# A nanobody against a Ruminococcus SMI1/KNR4 family protein

Target protein, possibly a single domain of it: MNKVIELIQQRSYGAYRLCPPLEEPQLSQAMTMLPNDLLEILKVSNGILELMTHPKANDGKPFVIGSILYPFDEIVSQTKVFNELYAVEGIVFAGNGAGGYFVIRPDGNIYLYEYVGEEGEYYAEDIIGYISKHYG

Starting nanobody (VHH): DVQLVESGGGLVQPGGSLRLSCAASESLARFNALAWYRQGPGEQRELVAVINSGDETLYADSVKGRFTISRDNAKNMVYLLMSNLRPEDTAVYYCNRYEKGPWGQGTQVTVSS

Backbone model:
Amino acid sequence: MNKVIELIQQRSYGAYRLCPPLEEPQLSQAMTMLPNDLLEILKVSNGILELMTHPKANDGKPFVIGSILYPFDEIVSQTKVFNELYAVEGIVFAGNGAGGYFVIRPDGNIYLYEYVGEEGEYYAEDIIGYISKHYG
Amino acid sequence: DVQLVESGGGLVQPGGSLRLSCAASESLARFNALAWYRQGPGEQRELVAVINSGDETLYADSVKGRFTISRDNAKNMVYLLMSNLRPEDTAVYYCNRYEKGPWGQGTQVTVSS
Repeated sequence: MNKVIELIQQRSYGAYRLCPPLEEPQLSQAMTMLPNDLLEILKVSNGILELMTHPKANDGKPFVIGSILYPFDEIVSQTKVFNELYAVEGIVFAGNGAGGYFVIRPDGNIYLYEYVGEEGEYYAEDIIGYISKHYG
Repeated sequence: DVQLVESGGGLVQPGGSLRLSCAASESLARFNALAWYRQGPGEQRELVAVINSGDETLYADSVKGRFTISRDNAKNMVYLLMSNLRPEDTAVYYCNRYEKGPWGQGTQVTVSS
């Protein structure tokens, strides 16, 4: 079991959904682009969804509200947007639900970028740290 | 934080229609989910509608079939089209990032003869 997925299971109390693994042809692209720890998650689950339930909506059934971790195609598209907005090298792997980006920079650490024109703030040393802090 | 500003409220007769707008200060593509909430006099704030990044929608039972949430990423706008309005729809309506961050001032909708 991937350690990030185990942590999400422990922290989310089942308010998540796993996705099919990343497969070719995208897997080859991901291998050239992504840090290894992110790549290994996508090989198990290409994105991880955040769910909600509400007793007076959707017959109480779960509804997808976003991603705990983006699938590869979203990583690519959001990283392009981020690079254009901030002119900073990094890989966007998640959002904070409020317009912020969680970014892995070349130093391997995770930064939160909330406002265009402002510096990113150190958030965590790795994806396990991100899950622990953001979903803890 | 990204600013979300509601507008388009007003006085409307029962059975009427109204479109609410939510302007974002930054690109909507960065949001996982956006929602409309409302709070009537003496009531708790309640969910009205949700739209996720994939444009899937969810509606509270009380408005399903009458209200439509939509988004326009090119204009950085979220909309709530309200049709067949009833007096019980009278409330301050809020746009928010699905239960995250601070609430704005909202926009008043009053349904009255």

## The site

The nanobody began across a target strand running from F63 to S67 and a glycine-rich loop from N96 to G100. Binder CDR1 lay along the loop and the end of the strand, with R30 hydrogen-bonded to the backbone of target G99. CDR2 gathered around target F63, while CDR3 reached target M52, I65 and A98. Framework residues met target H54, K56 and Y115 at the edges.

Numbering is sequential along each chain and follows no antibody scheme. All structures and binding outcomes were computed rather than measured. Each candidate was made from the incumbent, the best design up to that point, and compared with it.

## CDR1 and CDR2 along the strand and loop

When N32D and V50I were introduced, the complex was predicted to be tighter. Binder D32 kept the asparagine's contact with target G66 and added G97. Binder I50, one carbon larger than valine, still lay against target F63 and now reached M52, plausibly filling out a hydrophobic patch. Either edit could have been responsible, and both were carried forward.

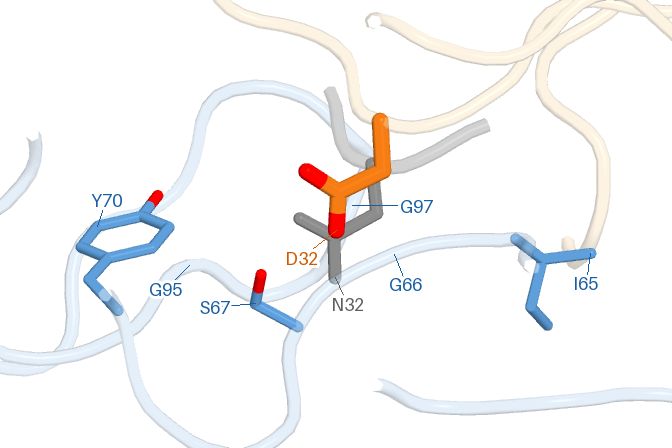
N32D near target G66, S67 and G97, with the old side chain gray, the new one orange and target residues blue. These views use one predicted model apiece and draw its polar contacts as dashes; some don't hold up in repeat predictions, and the text doesn't count them.

The predicted consequence of R30K with E56T was greatly weakened binding. Binder R30 had hydrogen-bonded to and rested against target G99, and binder E56 had leaned on target F63, but the variant could not be placed reliably. Lysine keeps the charge without arginine's flat, multi-donor guanidinium group, which may have mattered, though E56T could also have been responsible.

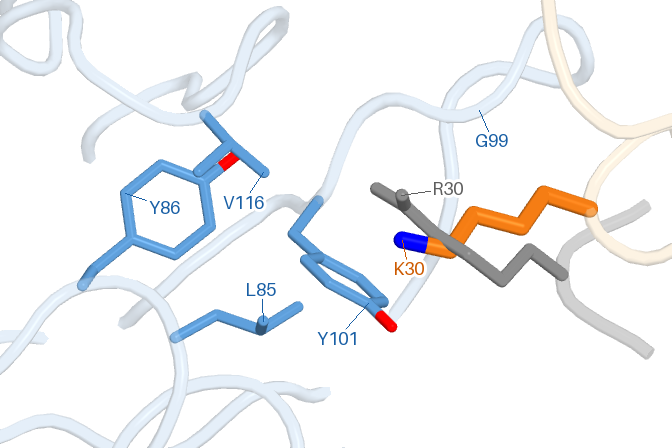
R30K beside target Y86, G99 and Y101.

With R30F, A33V and I50F in place, predicted binding fell steeply. No dependable complex emerged. Phenylalanine at binder position 30 could not supply the side-chain hydrogen bond to target G99, and the other edits added bulk where binder A33 met target I65 and binder I50 met target M52 and F63, so crowding was also possible.

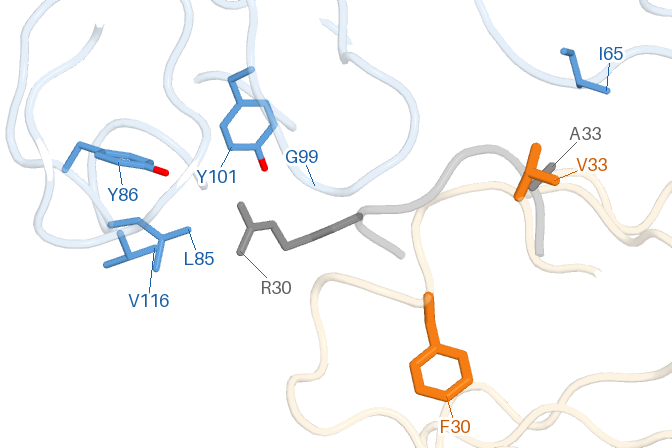
R30F and A33V near target I65, G99 and Y101, with the variant laid onto the earlier design's pose.

Following R30Y and Y98E, the target was expected to be bound far worse than by the incumbent. The variant's position was uncertain. Besides removing the arginine at target G99, it replaced the binder ring lying on target M52 and I65 with a carboxylate, which would be costly to bury against such nonpolar side chains.

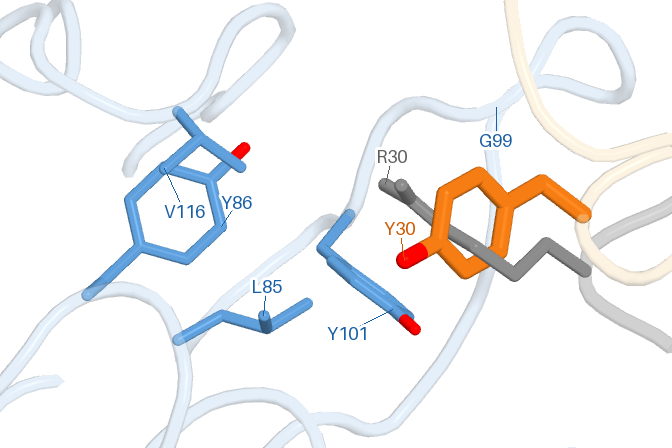
R30Y beside target Y86, G99 and Y101.

## The flanks of the hydrophobic patch

For A29L, F31V and Y98W, the computed call was improved binding. The edited residues kept their partners: binder L29 grazed target Q78, binder V31 sat on target A98, and binder W98 covered target M52 and I65, perhaps more fully than tyrosine had. Elsewhere, binder D1 gained contact with target A98, a hydrogen bond to target N96 and a backbone hydrogen bond with target E114. No single edit could be credited, and all three joined the incumbent.

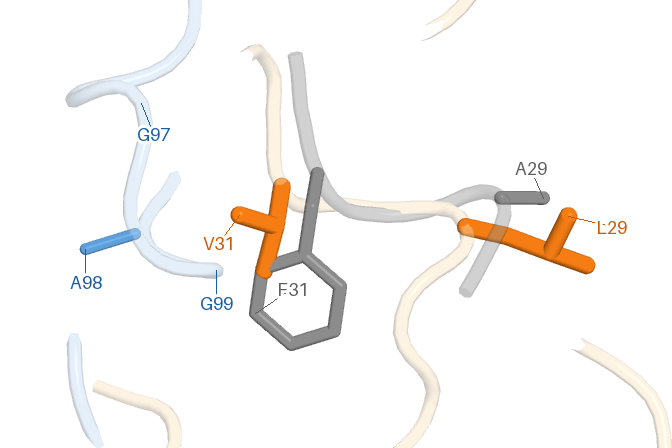
F31V and A29L near target G97, A98 and G99.

Set against the incumbent, the N52L and T57F variant was predicted to bind far more weakly. It found no convincing placement. Binder N52 had both touched target F63 and hydrogen-bonded to the backbone of target V64, and a leucine side chain can only do the former. Binder T57 had merely brushed target F63, making the asparagine the likelier, though unproven, cause.

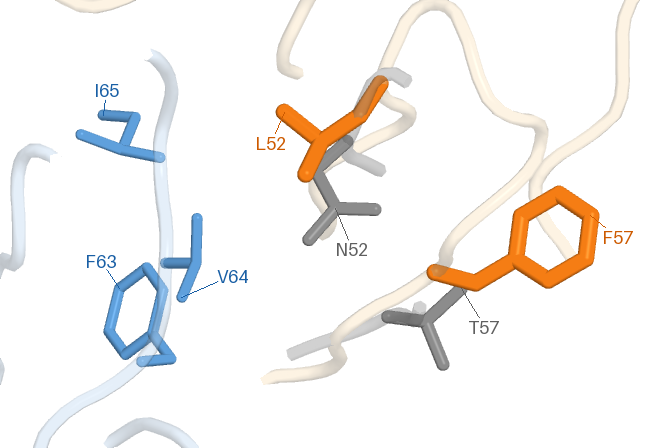
N52L and T57F beside target F63, V64 and I65.

When R30Y, D32Y and Y59P were introduced, the modelled complex was much weaker. Binder Y30 only skimmed target Q78, V81, G99 and Y101, without the side-chain and backbone hydrogen bonds that R30 made to target G99 in the incumbent. Binder Y32 still touched target G66 and G97 but lacked D32's backbone bond to G97, and binder P59 remained peripheral, near target A57. Binder D1 also lost its bonds to target N96 and E114, suggesting a general loosening along the glycine-rich loop.

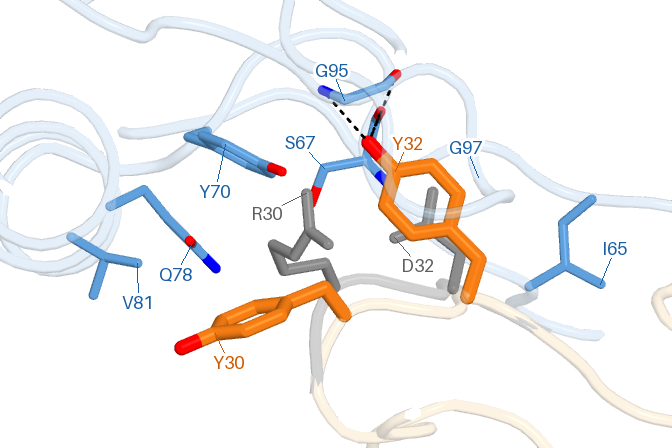
D32Y and R30Y among target S67, Y70, Q78, V81 and G97.

The expected consequence of L34V with S53K was strengthened binding. Binder position 34 made no lasting contact before or after. Binder S53 had made none either, but the long, positive lysine reached target E74 and formed a salt bridge. That was the natural explanation, although an internal effect of V34 could not be excluded. Both edits were kept.

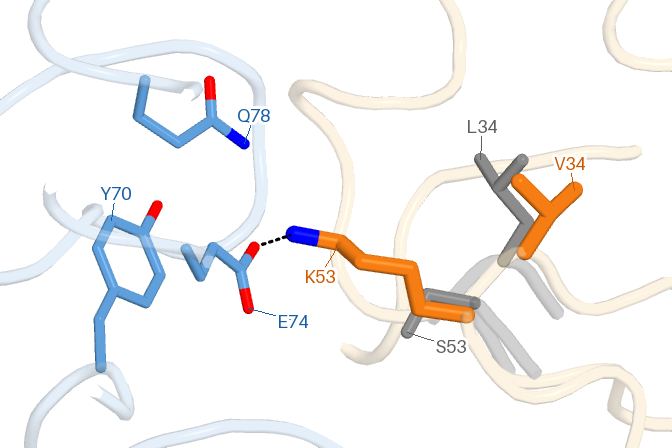
S53K and L34V near target Y70, E74 and Q78.

## Around target G97 and F63

With D32I and T57I in place, computed binding dropped sharply. Binder I32 still touched target G97, but the backbone hydrogen bond there and the contact with target G66 were gone, as was binder D1's bond to target N96. Binder position 57 stayed marginal to target F63. A branched, nonpolar residue at 32 may have sat poorly against the exposed target backbone.

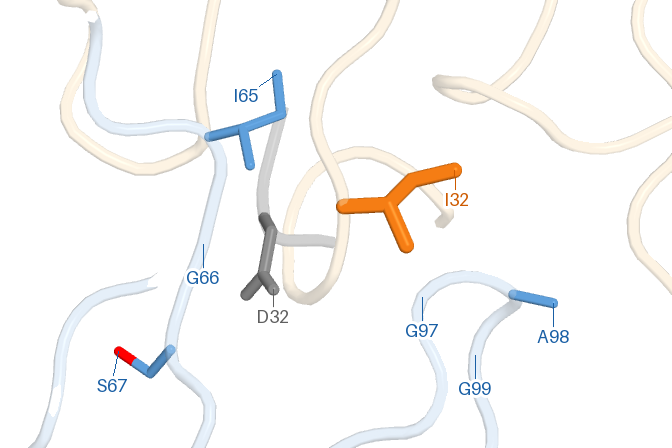
D32I beside target G66, G97 and A98.

Following R30T and I50W, the target was predicted to be held far less well than by the incumbent. The modelling settled on no clear arrangement. Threonine was probably too short to reproduce binder R30's contacts with target G99 and Y101, while tryptophan may have overfilled the space where binder I50 by now met target M52, F63 and I65.

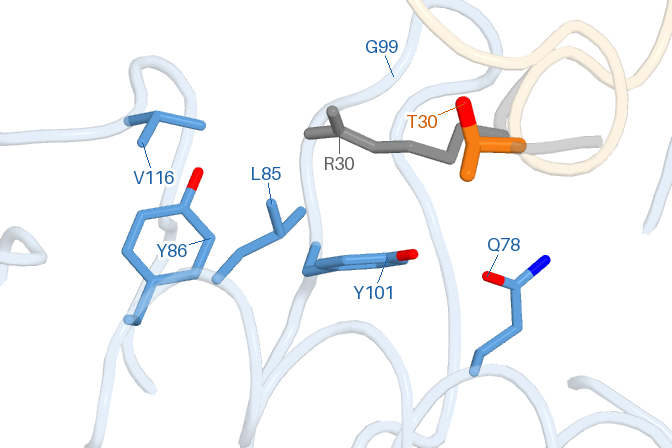
R30T near target Y86, G99 and Y101, with the variant superposed on the earlier design's pose.

For I50W, N52A and K100Q, the prediction was severely weakened binding. Again no trustworthy complex formed, this time with binder R30 intact. Alongside the extra bulk at binder position 50, alanine removed the amide that bonded to target V64. Glutamine replaced binder K100, which had bonded to the backbone of target N96 and lain against target A98. Their separate costs were unresolved.

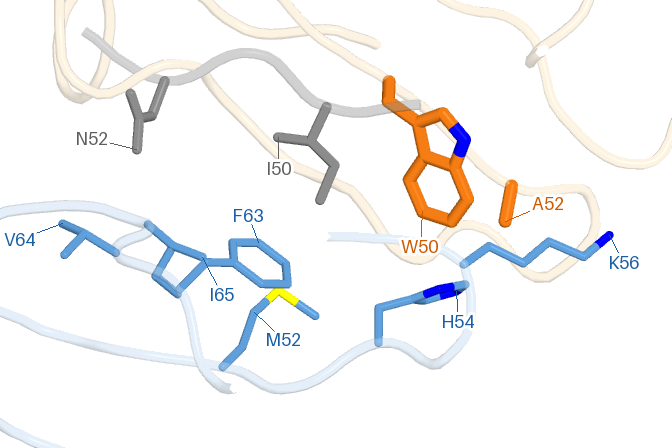
I50W and N52A near target M52, F63, V64 and I65.

## Target A98 and the rim

Compared with the incumbent, the V31L and R97W variant was expected to bind more weakly. Both binder positions stayed on target A98, and binder W97 added target G97. Binder A33 even gained a backbone hydrogen bond with target I65, and binder K100 a salt bridge with target E50. These contacts did not explain the decline.

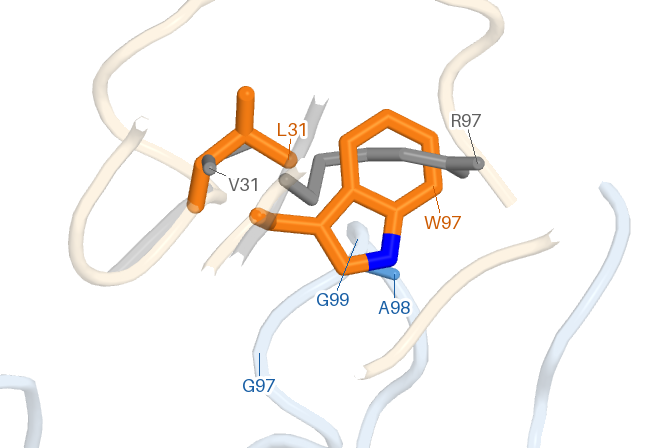
V31L and R97W beside target G97, A98 and G99.

When D32W and R97L were introduced, the predicted complex was weaker. Binder W32 spread along target V64 to S67 but gave up target G97 and its backbone hydrogen bond. Binder L97 stayed on target A98 and binder K100 picked up target G97, while binder D1 lost its bond to target N96. The broader surface apparently failed to repay the lost polar contacts.

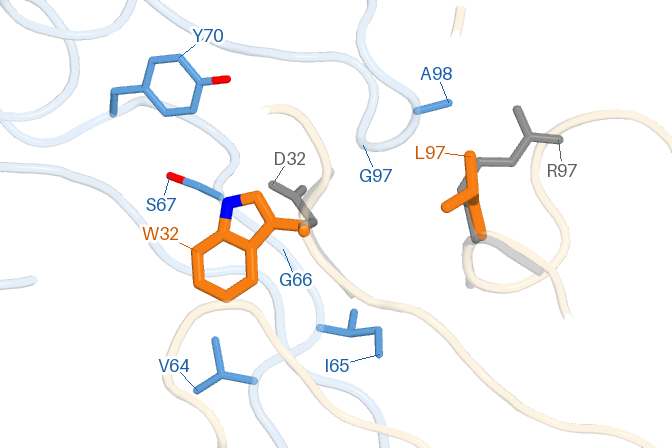
D32W and R97L near target V64 to S67, G97 and A98.

The modelled consequence of R30L, T57S and L58F was a large loss of binding. The variant had no well-defined position. Leucine could not replace binder R30's side-chain bond to target G99, and phenylalanine may have fitted poorly where binder L58 nestled among target A57, N58 and F63. Binder T57 had offered little contact to lose.

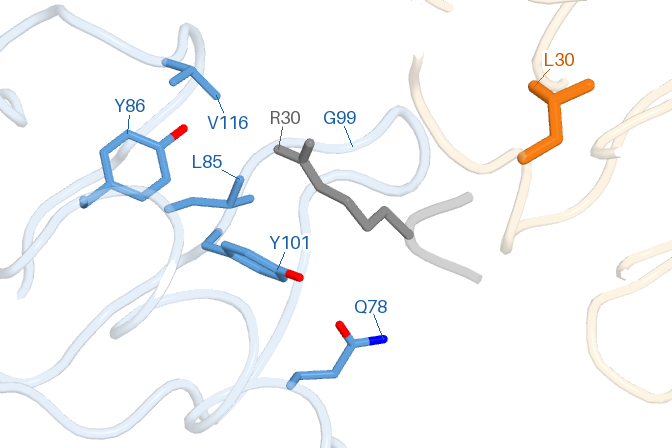
R30L near target Y86, G99 and Y101, with the variant overlaid on the earlier design's pose.

With Y59E and R97V in place, predicted binding stayed about level. Binder position 59 went from grazing target A57 and N58 to grazing only A57, and binder V97 touched target A98 as the arginine had. Neither the ring at 59 nor the charge at 97 therefore seemed essential. The incumbent was retained.

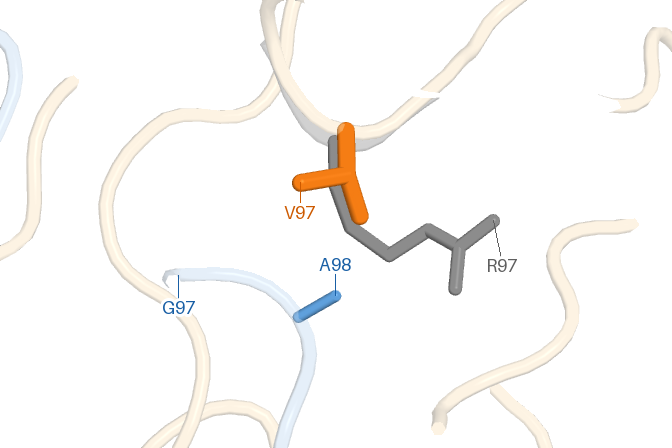
R97V beside target G97 and A98.

Following E26I and L29P, the target was expected to be bound worse than by the incumbent. Binder position 26 traded a faint contact with target V116 for faint ones with A98 and G99. Binder L29 had made a backbone hydrogen bond to target Q78, which was lost with proline, a residue that lacks an amide hydrogen and restricts the backbone. Binder D1 lost its contact with target A98 and its bond with target E114, and binder V2 its backbone bond with target A98. New contacts from binder V2, A33 and R97 to target A98, I65 and G97, respectively, evidently did not compensate.

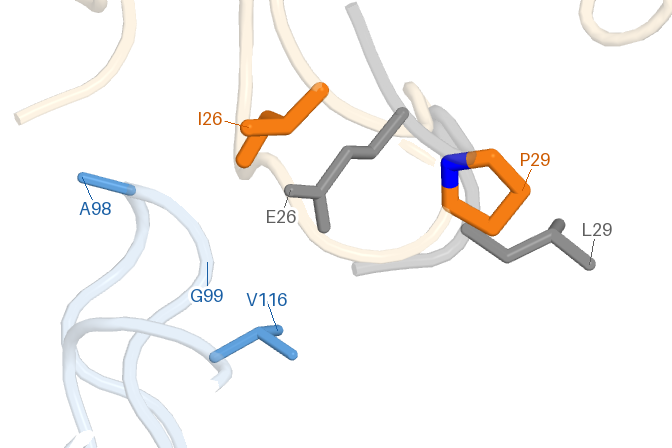
L29P and E26I near target A98, G99 and V116.

## The assembled interface

The best design was the eighth candidate, carrying A29L, F31V, N32D, L34V, V50I, S53K and Y98W. It was predicted to bind far better than the starting nanobody, with a confidently modelled interface.

Final nanobody: DVQLVESGGGLVQPGGSLRLSCAASESLLRVDAVAWYRQGPGEQRELVAIINKGDETLYADSVKGRFTISRDNAKNMVYLLMSNLRPEDTAVYYCNRWEKGPWGQGTQVTVSS

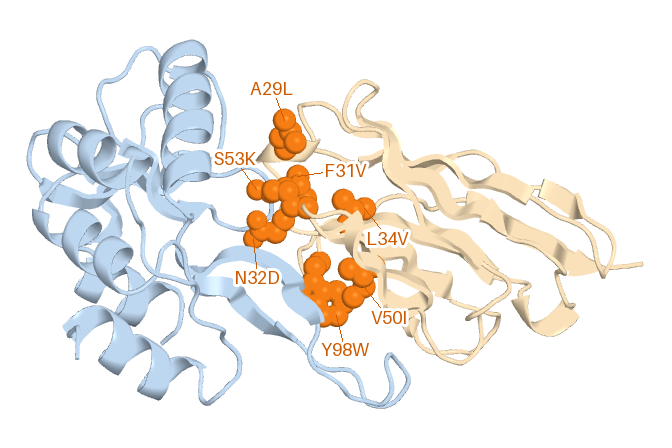
The whole final complex, with the target pale blue, the binder pale orange and side chains that differ from the start as orange spheres.

## What this target wants

Along the target's N96 to G100 loop, the predictions favored hydrogen bonds to exposed backbone, supplied by binder D1, V2, R30, D32 and K100. Arginine looked important at 30, since every candidate replacing it fared far worse, though always with other edits present. Position 32 favored compact, polar aspartate: candidates with tyrosine, isoleucine or tryptophan all lost its bond to target G97 and binder D1's bond to target N96.

On the patch formed by target M52, F63 and I65, the predictions favored fitted nonpolar side chains, with isoleucine at binder position 50, a large aromatic at 98, and A33 and L58 alongside. Binder N52 added a polar link to the backbone of target V64. At the rim, they favored lysine at 53 facing target E74, while binder positions 59 and 97 tolerated some change.

The changes to avoid, all inferred from combined edits, were aromatics at binder position 50, a negative charge at 98, proline at 29, and nonpolar replacements at 30, 32 or 52. Extra contact alone did not reliably improve predicted binding, and the favored designs preserved the hydrogen bonds to the target's backbone.